# Nanobody mutants against an archaeal anticodon-binding domain protein

The target was an aminoacyl-tRNA synthetase class I anticodon-binding domain-containing protein from a Candidatus Bathyarchaeota archaeon.

Target sequence: MKAVTLTPQEAEAVKALMDALRAAEGEDEFQSAVFDVARAAGMRPGKLFRVLYQILLGRPQGPRFGPYVVAMGKESVIRELEKTVSGR

Starting nanobody, numbered sequentially: QVQLQESGGGLVQAGGSLRLSCAASGSISSIKEMDWDRQAPGKQRELVATIISDDWIIYADSVKGRFTISRDNAKNTVYLQMNSLKPEDTAVYYCNAFISARGRAPKSYWGQGTQVTVSS

Computed backbone of the complex, before any changes:
């Protein structure tokens, strides 16, 4: 998909999410990580979900995030997120 | 222990309206997200509308402007007002919620689904 340009706040949140995903196991923990990261960053959870779907799917919405990470594999998702963060 | 119960489905003519309800009950500490999905015969389940705990709302493009998601926090209930219904809206509509039960990590819960049939 096309590269996504992130604001500094969004980039920091995505970086924190990559760390949270590394520590998480299973779809519910992957889902919870988005809410936890958004809270810590002072960001609306919905905004963080939209950023993630833009990066991963090229659109502002998609399937539930937790199951998506399970289906694609967490290392694959983290790698894709890292590309976007480093290319900003 | 959390349960989701859907209601409001049925048969309606094109151009008509329906209002779906999904009530969450049980030992609920917080509701992080409530969603409506739908699945037509032979198709994959798709997200229709989402309401996040901070009232951020997302709609599928196919329903934007016609459907409205809302909730009543006092009743732990989410609604889907479906206006200007089209035959292509025919599907089983599922309620899904990401809920933290008392003292426990959040997990996903699903309703059984309610049939919506839109005739021409």
């Amino acid at each position: 998909m096309k590269a996504v340009t992130l604001t500094p706040q969004e980039a920091e949140a995505v970086k924190a999410l990559m760390d949270a995903l590394r520590a998480a196991e299973g779809e519910d923990e992957f889902q919870s990580a988005v809410f936890d990261v958004a809270r810590a960053a002072g960001m609306r959870p919905g905004k963080l979900f939209r950023v993630l779907y833009q990066i991963l799917l090229g659109r502002p919405q998609g399937p539930r995030f937790g199951p998506y990470v399970v289906a694609m594999g967490k290392e694959s998702v983290i790698r894709e997120l890292e590309k976007t963060v480093s290319g900003r | 222990q959390v349960q989701l119960q859907e209601s409001g489905g049925g048969l309606v003519q094109a151009g008509g309206s329906l209002r779906l309800s999904c009530a969450a009950s049980g030992s609920i500490s917080s509701i992080k997200e409530m969603d409506w999905d739908r699945q037509a015969p032979g198709k994959q389940r798709e997200l229709v509308a989402t309401i996040i705990s901070d009232d951020w709302i997302i709609y599928a493009d196919s329903v934007k402007g016609r459907f409205t998601i809302s909730r009543d926090n006092a009743k732990n209930t989410v609604y889907l007002q479906m206006n200007s219904l089209k035959p292509e809206d025919t599907a089983v509509y599922y309620c899904n919620a990401f809920i933290s039960a008392r003292g426990r990590a959040p997990k996903s819960y699903w309703g059984q689904g309610t049939q919506v049939t839109v005739s021409s």

All structures and binding outcomes here are computed predictions, untested by experiment.

## 1. Asp55Gln, Pro106Met and Ser108Ala

In the starting design, the first template, CDR2 residue Asp55 had no steady target contact. In CDR3, Pro106 grazed target Asp28 and Ser32, and Ser108 grazed Asp28. The mutant was predicted to impair binding. It gave no reliable pose, and such faint original contacts did not explain why.

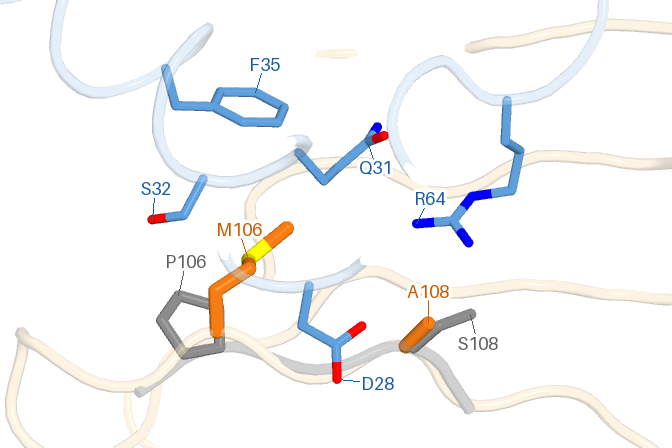
Pro106Met and Ser108Ala are laid onto the template's pose near target Asp28, Ser32 and Arg64, with old side chains gray, new ones orange and target residues blue. Here and below, any dashes link polar atoms that lie close in one sampled model; the description keeps to bonds found in a majority of the models.

## 2. Met34Ala, Ser53Met and Ile58Gln

Neither Met34 in CDR1 nor Ser53 in CDR2 steadily touched the target, while Ile58 in CDR2 lay against target Gln61. Predicted affinity rose, and this mutant became the template.

Ala34 stayed out of contact, but Met53 reached target Phe35. Gln58 kept the Gln61 packing and hydrogen-bonded to the backbone of target Gly62. Packing on target Arg44 passed from binder Asp54, which also lost its backbone hydrogen bond there, to Asp55. A longer nonpolar chain by an aromatic ring and an amide by a loop backbone could both have helped, though neither was tested alone.

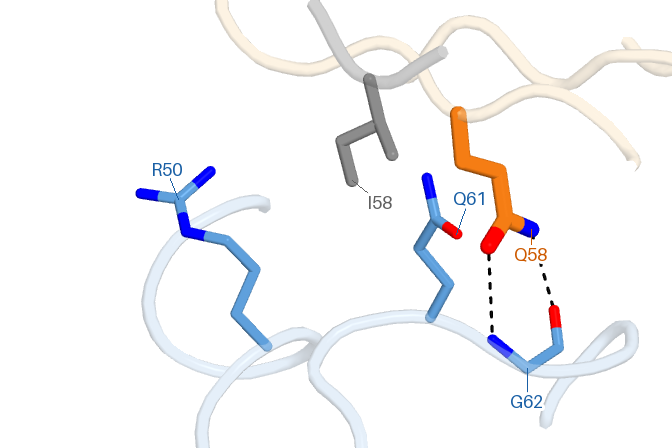
Ile58Gln is shown with target Arg50, Gln61 and Gly62.

## 3. Asp55Ile, Ala97Tyr and Ser108Ile

Asp55 now rested on target Arg44, and Ala97 in CDR3 brushed target Arg64. Ser108 hydrogen-bonded to target Asp28 and Arg64, with a backbone bond to Asp28 as well. These mutations were predicted to diminish binding sharply, and no dependable pose emerged. Bulky replacements may have suited these charged surroundings poorly, but their effects could not be separated.

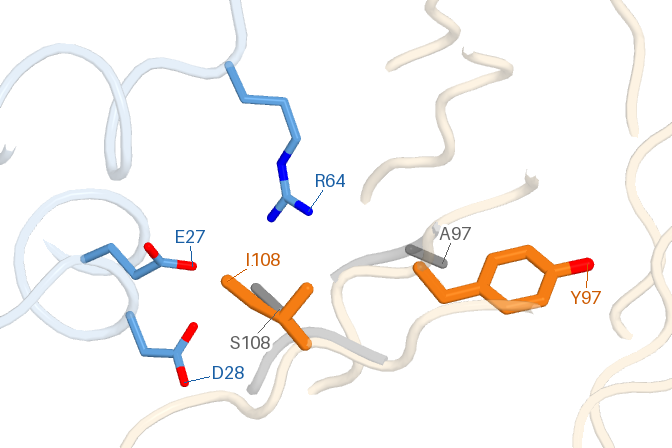
Ser108Ile and Ala97Tyr are overlaid on the template's pose beside target Glu27, Asp28 and Arg64.

## 4. Lys32Leu

Lys32 in CDR1 packed against Phe35 on a target helix. With leucine there, predicted affinity fell. Leu32 still touched Phe35, so the contacts offered no clear explanation. Lysine's slender chain and charged tip may have suited the ring better than a branched hydrocarbon.

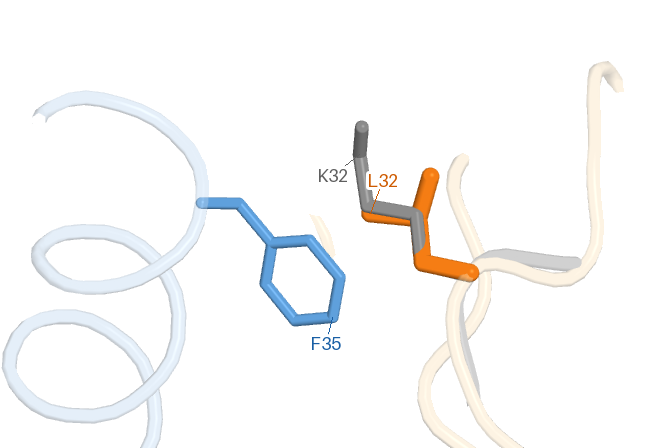
Lys32Leu is shown beside target Phe35.

## 5. Ser108Glu

This mutation replaced the small hydroxyl side chain that bonded to target Asp28 and Arg64. It was predicted to impair binding severely, and the binder could not be placed with confidence. Glutamate might have paired with Arg64, but its length and likely repulsion from target Asp28 probably counted for more.

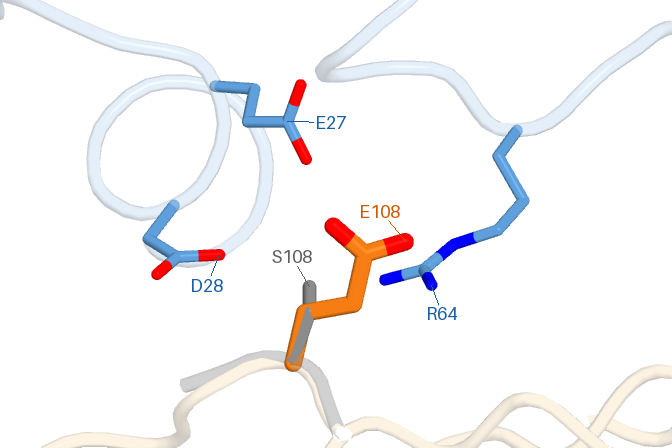
Ser108Glu is superimposed on the template's pose near target Glu27, Asp28 and Arg64.

## 6. Lys32Gly, Tyr59Trp and Phe98Val

Lys32 touched target Phe35, and Tyr59 in CDR2 had no steady partner. Phe98 in CDR3 lay along the target helix, over Asp28, Gln31, Ser32 and Phe35. Predicted affinity fell steeply, leaving no trustworthy pose. Shrinking both residues 32 and 98 plausibly uncovered Phe35, although Trp59 may have contributed.

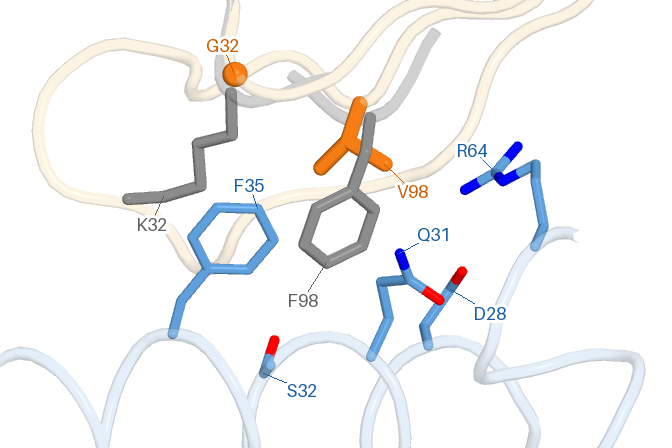
Phe98Val and Lys32Gly are laid onto the template's pose with target Asp28, Gln31, Ser32 and Phe35.

## 7. Asp55Thr, Asn96Gly and Phe98Lys

Asp55 packed on target Arg44, Asn96 in CDR3 hydrogen-bonded to target Arg64, and Phe98 covered the helix around target Phe35. The combination was predicted to diminish binding, and its placement was uncertain. Losing the amide at 96 or trading a flat ring for a flexible cation at 98 could each have been responsible.

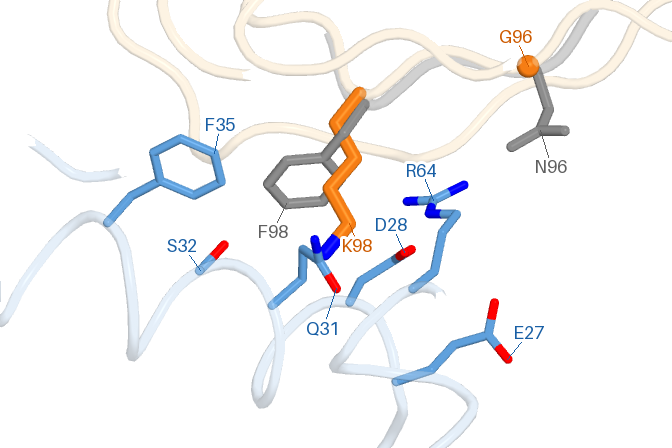
Phe98Lys and Asn96Gly are overlaid on the template's pose near target Asp28, Phe35 and Arg64.

## 8. Trp56Glu

Trp56 in CDR2 spread across target Gly46, Arg50, Tyr53 and Gln61. Glutamate in its place brought a large fall in predicted affinity, with no reliable pose. Despite the positive Arg50 nearby, this binding mode seemed to need broad coverage more than an opposite charge.

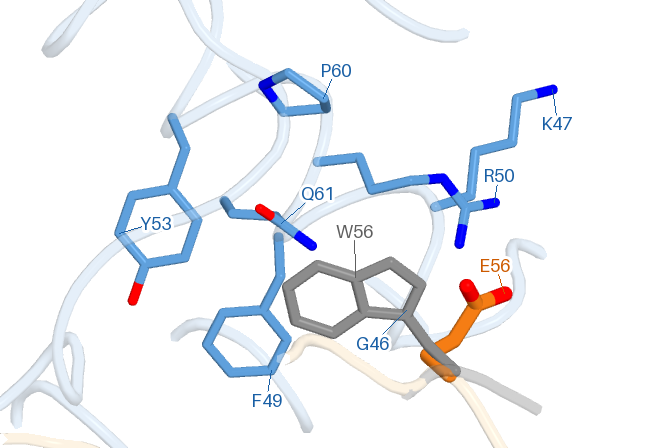
Trp56Glu is set on the template's pose among target Gly46, Arg50, Tyr53 and Gln61.

## 9. Lys32Arg

Arginine preserved the charge of Lys32, the residue lying against target Phe35. The mutation was predicted to impair binding greatly, and no convincing complex formed in the model. Taken with the leucine mutant, this suggested that lysine's shape mattered, since neither positive charge nor nonpolar bulk alone replaced it.

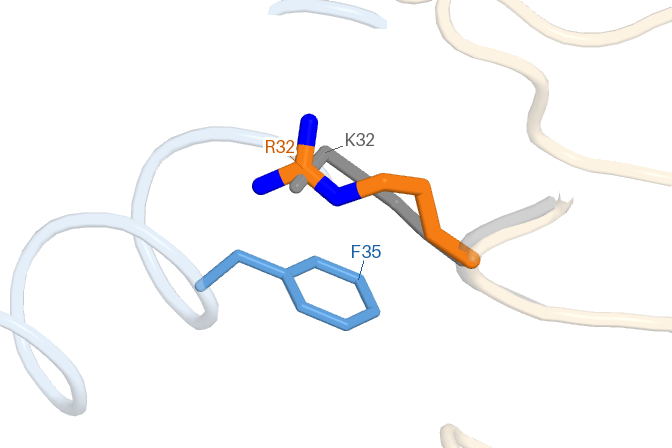
Lys32Arg is superimposed on the template's pose beside target Phe35.

## 10. Glu33Arg, Ile52Ala and Asp55Glu

Glu33 in CDR1 hydrogen-bonded to target Gln31, Ile52 in CDR2 packed on target Phe35 and Phe49, and Asp55 touched target Arg44. Predicted affinity fell sharply, and the pose was unresolved. Alanine may have left a gap at the aromatic patch, or Arg33 may have been repelled by target Arg64; this mutant could not distinguish the causes.

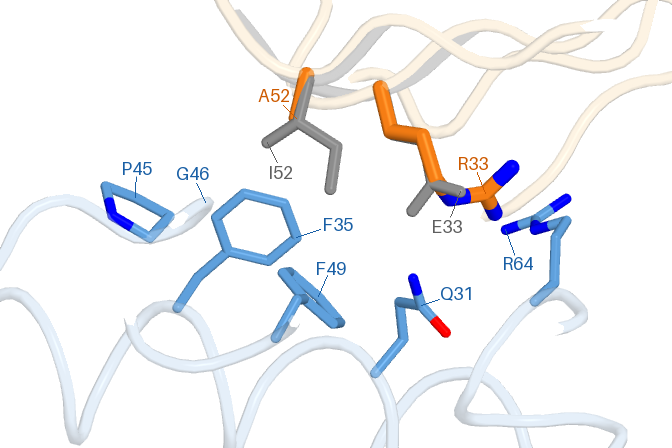
Glu33Arg and Ile52Ala are laid onto the template's pose with target Gln31, Phe35, Phe49 and Arg64.

## 11. Trp56Phe

This mutation kept an aromatic ring where Trp56 met target Gly46, Arg50, Tyr53 and Gln61. It was predicted to diminish binding strongly and yielded no dependable pose. Aromatic character was apparently insufficient, and the larger indole was probably needed to span this surface in the template's orientation.

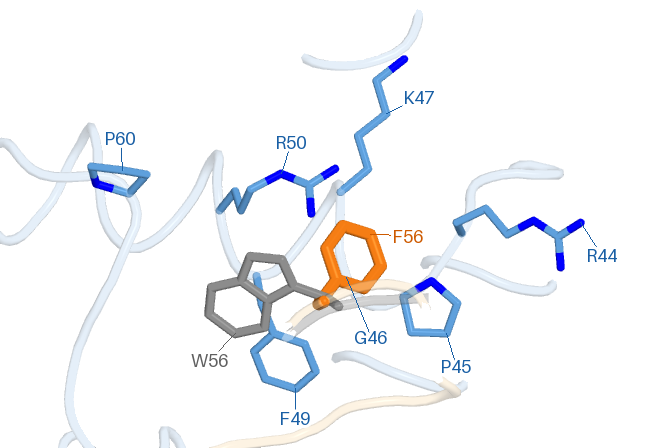
Trp56Phe is overlaid on the template's pose near target Gly46, Phe49 and Arg50.

## 12. Glu33Gly, Ile52Phe and Phe98Tyr

Glu33 bonded to target Gln31, Ile52 sat against target Phe35 and Phe49, and Phe98 lined the helix from target Asp28 to Phe35. A large drop in predicted affinity followed, without a credible pose. Glycine could not keep the side-chain hydrogen bond, and the larger residues may have crowded the interface, but no single mutation could be blamed.

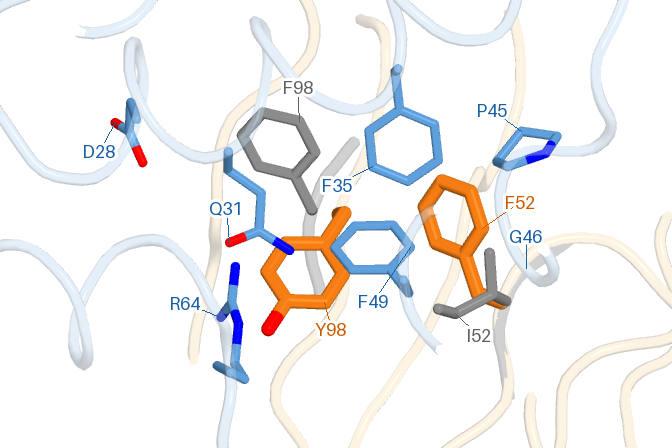
Ile52Phe and Phe98Tyr are set on the template's pose near target Gln31, Phe35 and Phe49.

## 13. Asp55Gly, Trp56Ser and Lys107Arg

Asp55 lay on target Arg44, Trp56 covered the surface around target Arg50, and Lys107 in CDR3 skimmed target Asp28. Predicted affinity stayed about level, and the template was retained.

The binder, however, adopted a different pose. Ser56 hydrogen-bonded to target Gln31 and Arg64 and packed on Phe35, Gly55 grazed Arg64, and Arg107 had no steady contact. The new arrangement probably compensated for the missing indole, so this did not show that serine could replace tryptophan at its original site.

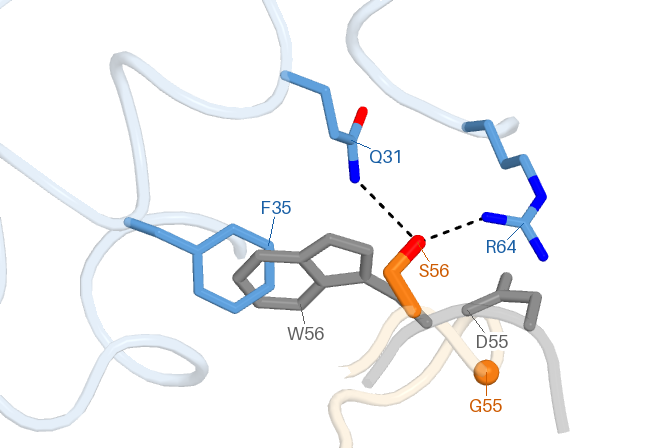
Trp56Ser and Asp55Gly are shown with target Gln31, Phe35 and Arg64, with the old binder laid onto the new pose.

## 14. Glu33Gln, Ile57Thr and Pro106Asn

Glu33 hydrogen-bonded to target Gln31, Ile57 in CDR2 had no steady contact, and Pro106 only brushed target Asp28 and Ser32. The mutant was predicted to boost binding greatly and became the template.

Gln33 kept the Gln31 bond, Thr57 remained out of contact, and Asn106 added a hydrogen bond to target Ser32. Binder Asp37 gained a salt bridge with target Arg64, and Ile52 reached target Pro45, while Lys32 came near the like-charged target Arg39. Asn96 and Ser108 lost their hydrogen bonds to Arg64, and Ser108 kept only its backbone bond to Asp28. Neutral amides may have suited this helix face, with its acidic Asp28, though the gain belonged to the mutations as a set.

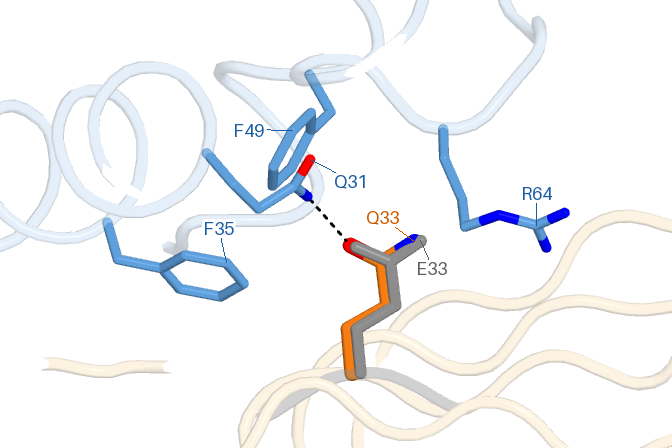
Glu33Gln is shown with target Gln31, Phe35, Phe49 and Arg64.

## 15. Lys107Arg

Lys107 made only glancing contact with target Asp28. Arginine left predicted affinity essentially unchanged and was not carried forward. Arg107 was just as marginal a contact, which probably explained the tolerance. Elsewhere, framework Leu47 met target Pro63, framework Asp61 paired with target Arg59, and Lys32 no longer sat near target Arg39, with no net benefit.

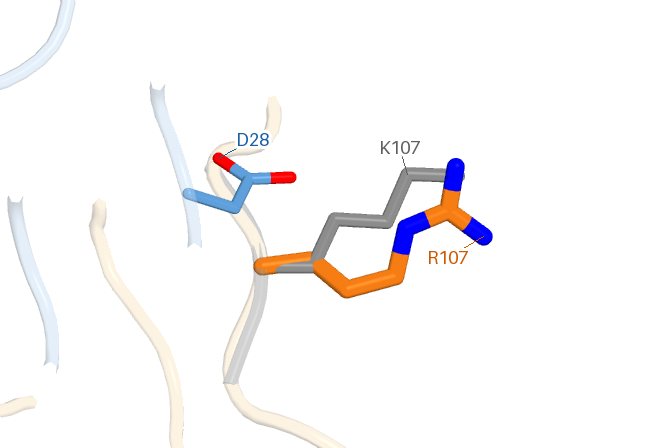
Lys107Arg is shown beside target Asp28.

## 16. Ile52Val

Ile52 packed against target Phe35, Pro45 and Phe49. Valine, one carbon smaller, was predicted to improve binding, and the mutation was kept. Val52 held both phenylalanines and gave up Pro45, while binder Trp56 gained contact with Phe49. The trim may have let CDR2 settle more closely while preserving a branched, nonpolar side chain.

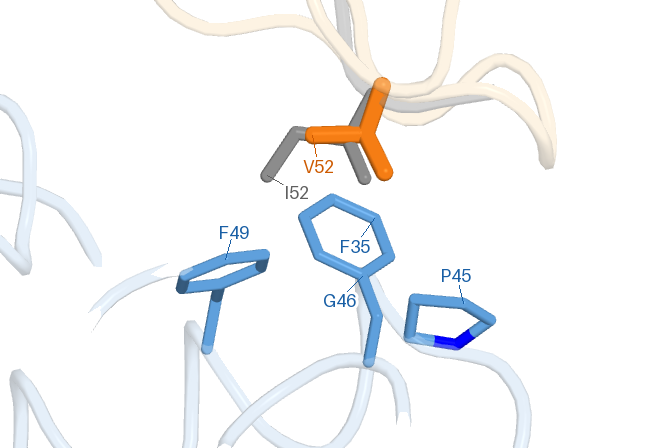
Ile52Val is shown with target Phe35, Pro45, Gly46 and Phe49.

## The final design

The last mutant was the best overall, with a confidently modelled interface and predicted affinity far above that of the start. It carried Glu33Gln, Met34Ala, Ile52Val, Ser53Met, Ile57Thr, Ile58Gln and Pro106Asn.

Final sequence: QVQLQESGGGLVQAGGSLRLSCAASGSISSIKQADWDRQAPGKQRELVATIVMDDWTQYADSVKGRFTISRDNAKNTVYLQMNSLKPEDTAVYYCNAFISARGRANKSYWGQGTQVTVSS

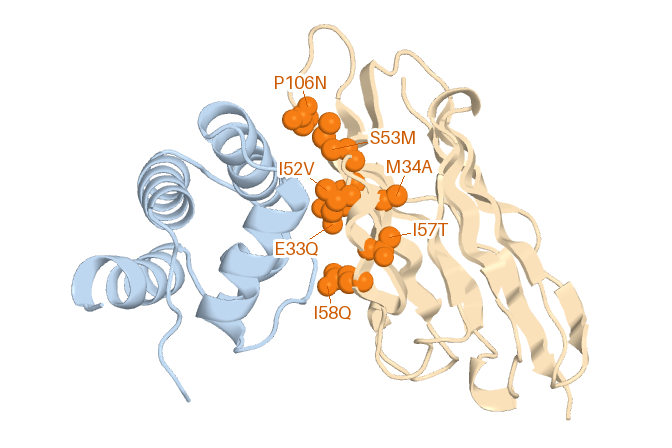
The whole final complex is shown with the target pale blue, the binder pale orange and the side chains that differ from the start as orange spheres.

## What the predictions favored

The predictions favored close nonpolar packing around target Phe35 and Phe49. Binder Lys32, Val52, Met53 and Phe98 surrounded Phe35, while Trp56 covered Gly46, Phe49, Arg50 and Tyr53. Single mutations supported lysine at 32, valine at 52 and tryptophan at 56. Support for Phe98 was less direct, because it was only ever replaced alongside other residues.

Around that core, the preferred designs offered neutral amides: Gln33 to target Gln31, Asn106 to target Ser32, and Gln58 to the target Gly62 backbone. Acidic residues met the target's loop arginines, with Asp35 at Arg64, Asp54 at Arg44 and Asp61 at Arg59, although these were never mutated. Small, polar Ser108 sat beside target Asp28.

The changes to avoid were glutamate at binder position 108, leucine or arginine at 32, and a smaller side chain at 56 if the pose was to be kept. Alanine and phenylalanine at 52 appeared only in combinations predicted to impair binding. Even conservative swaps were costly at 32 and 56, whereas peripheral position 107 accepted either lysine or arginine.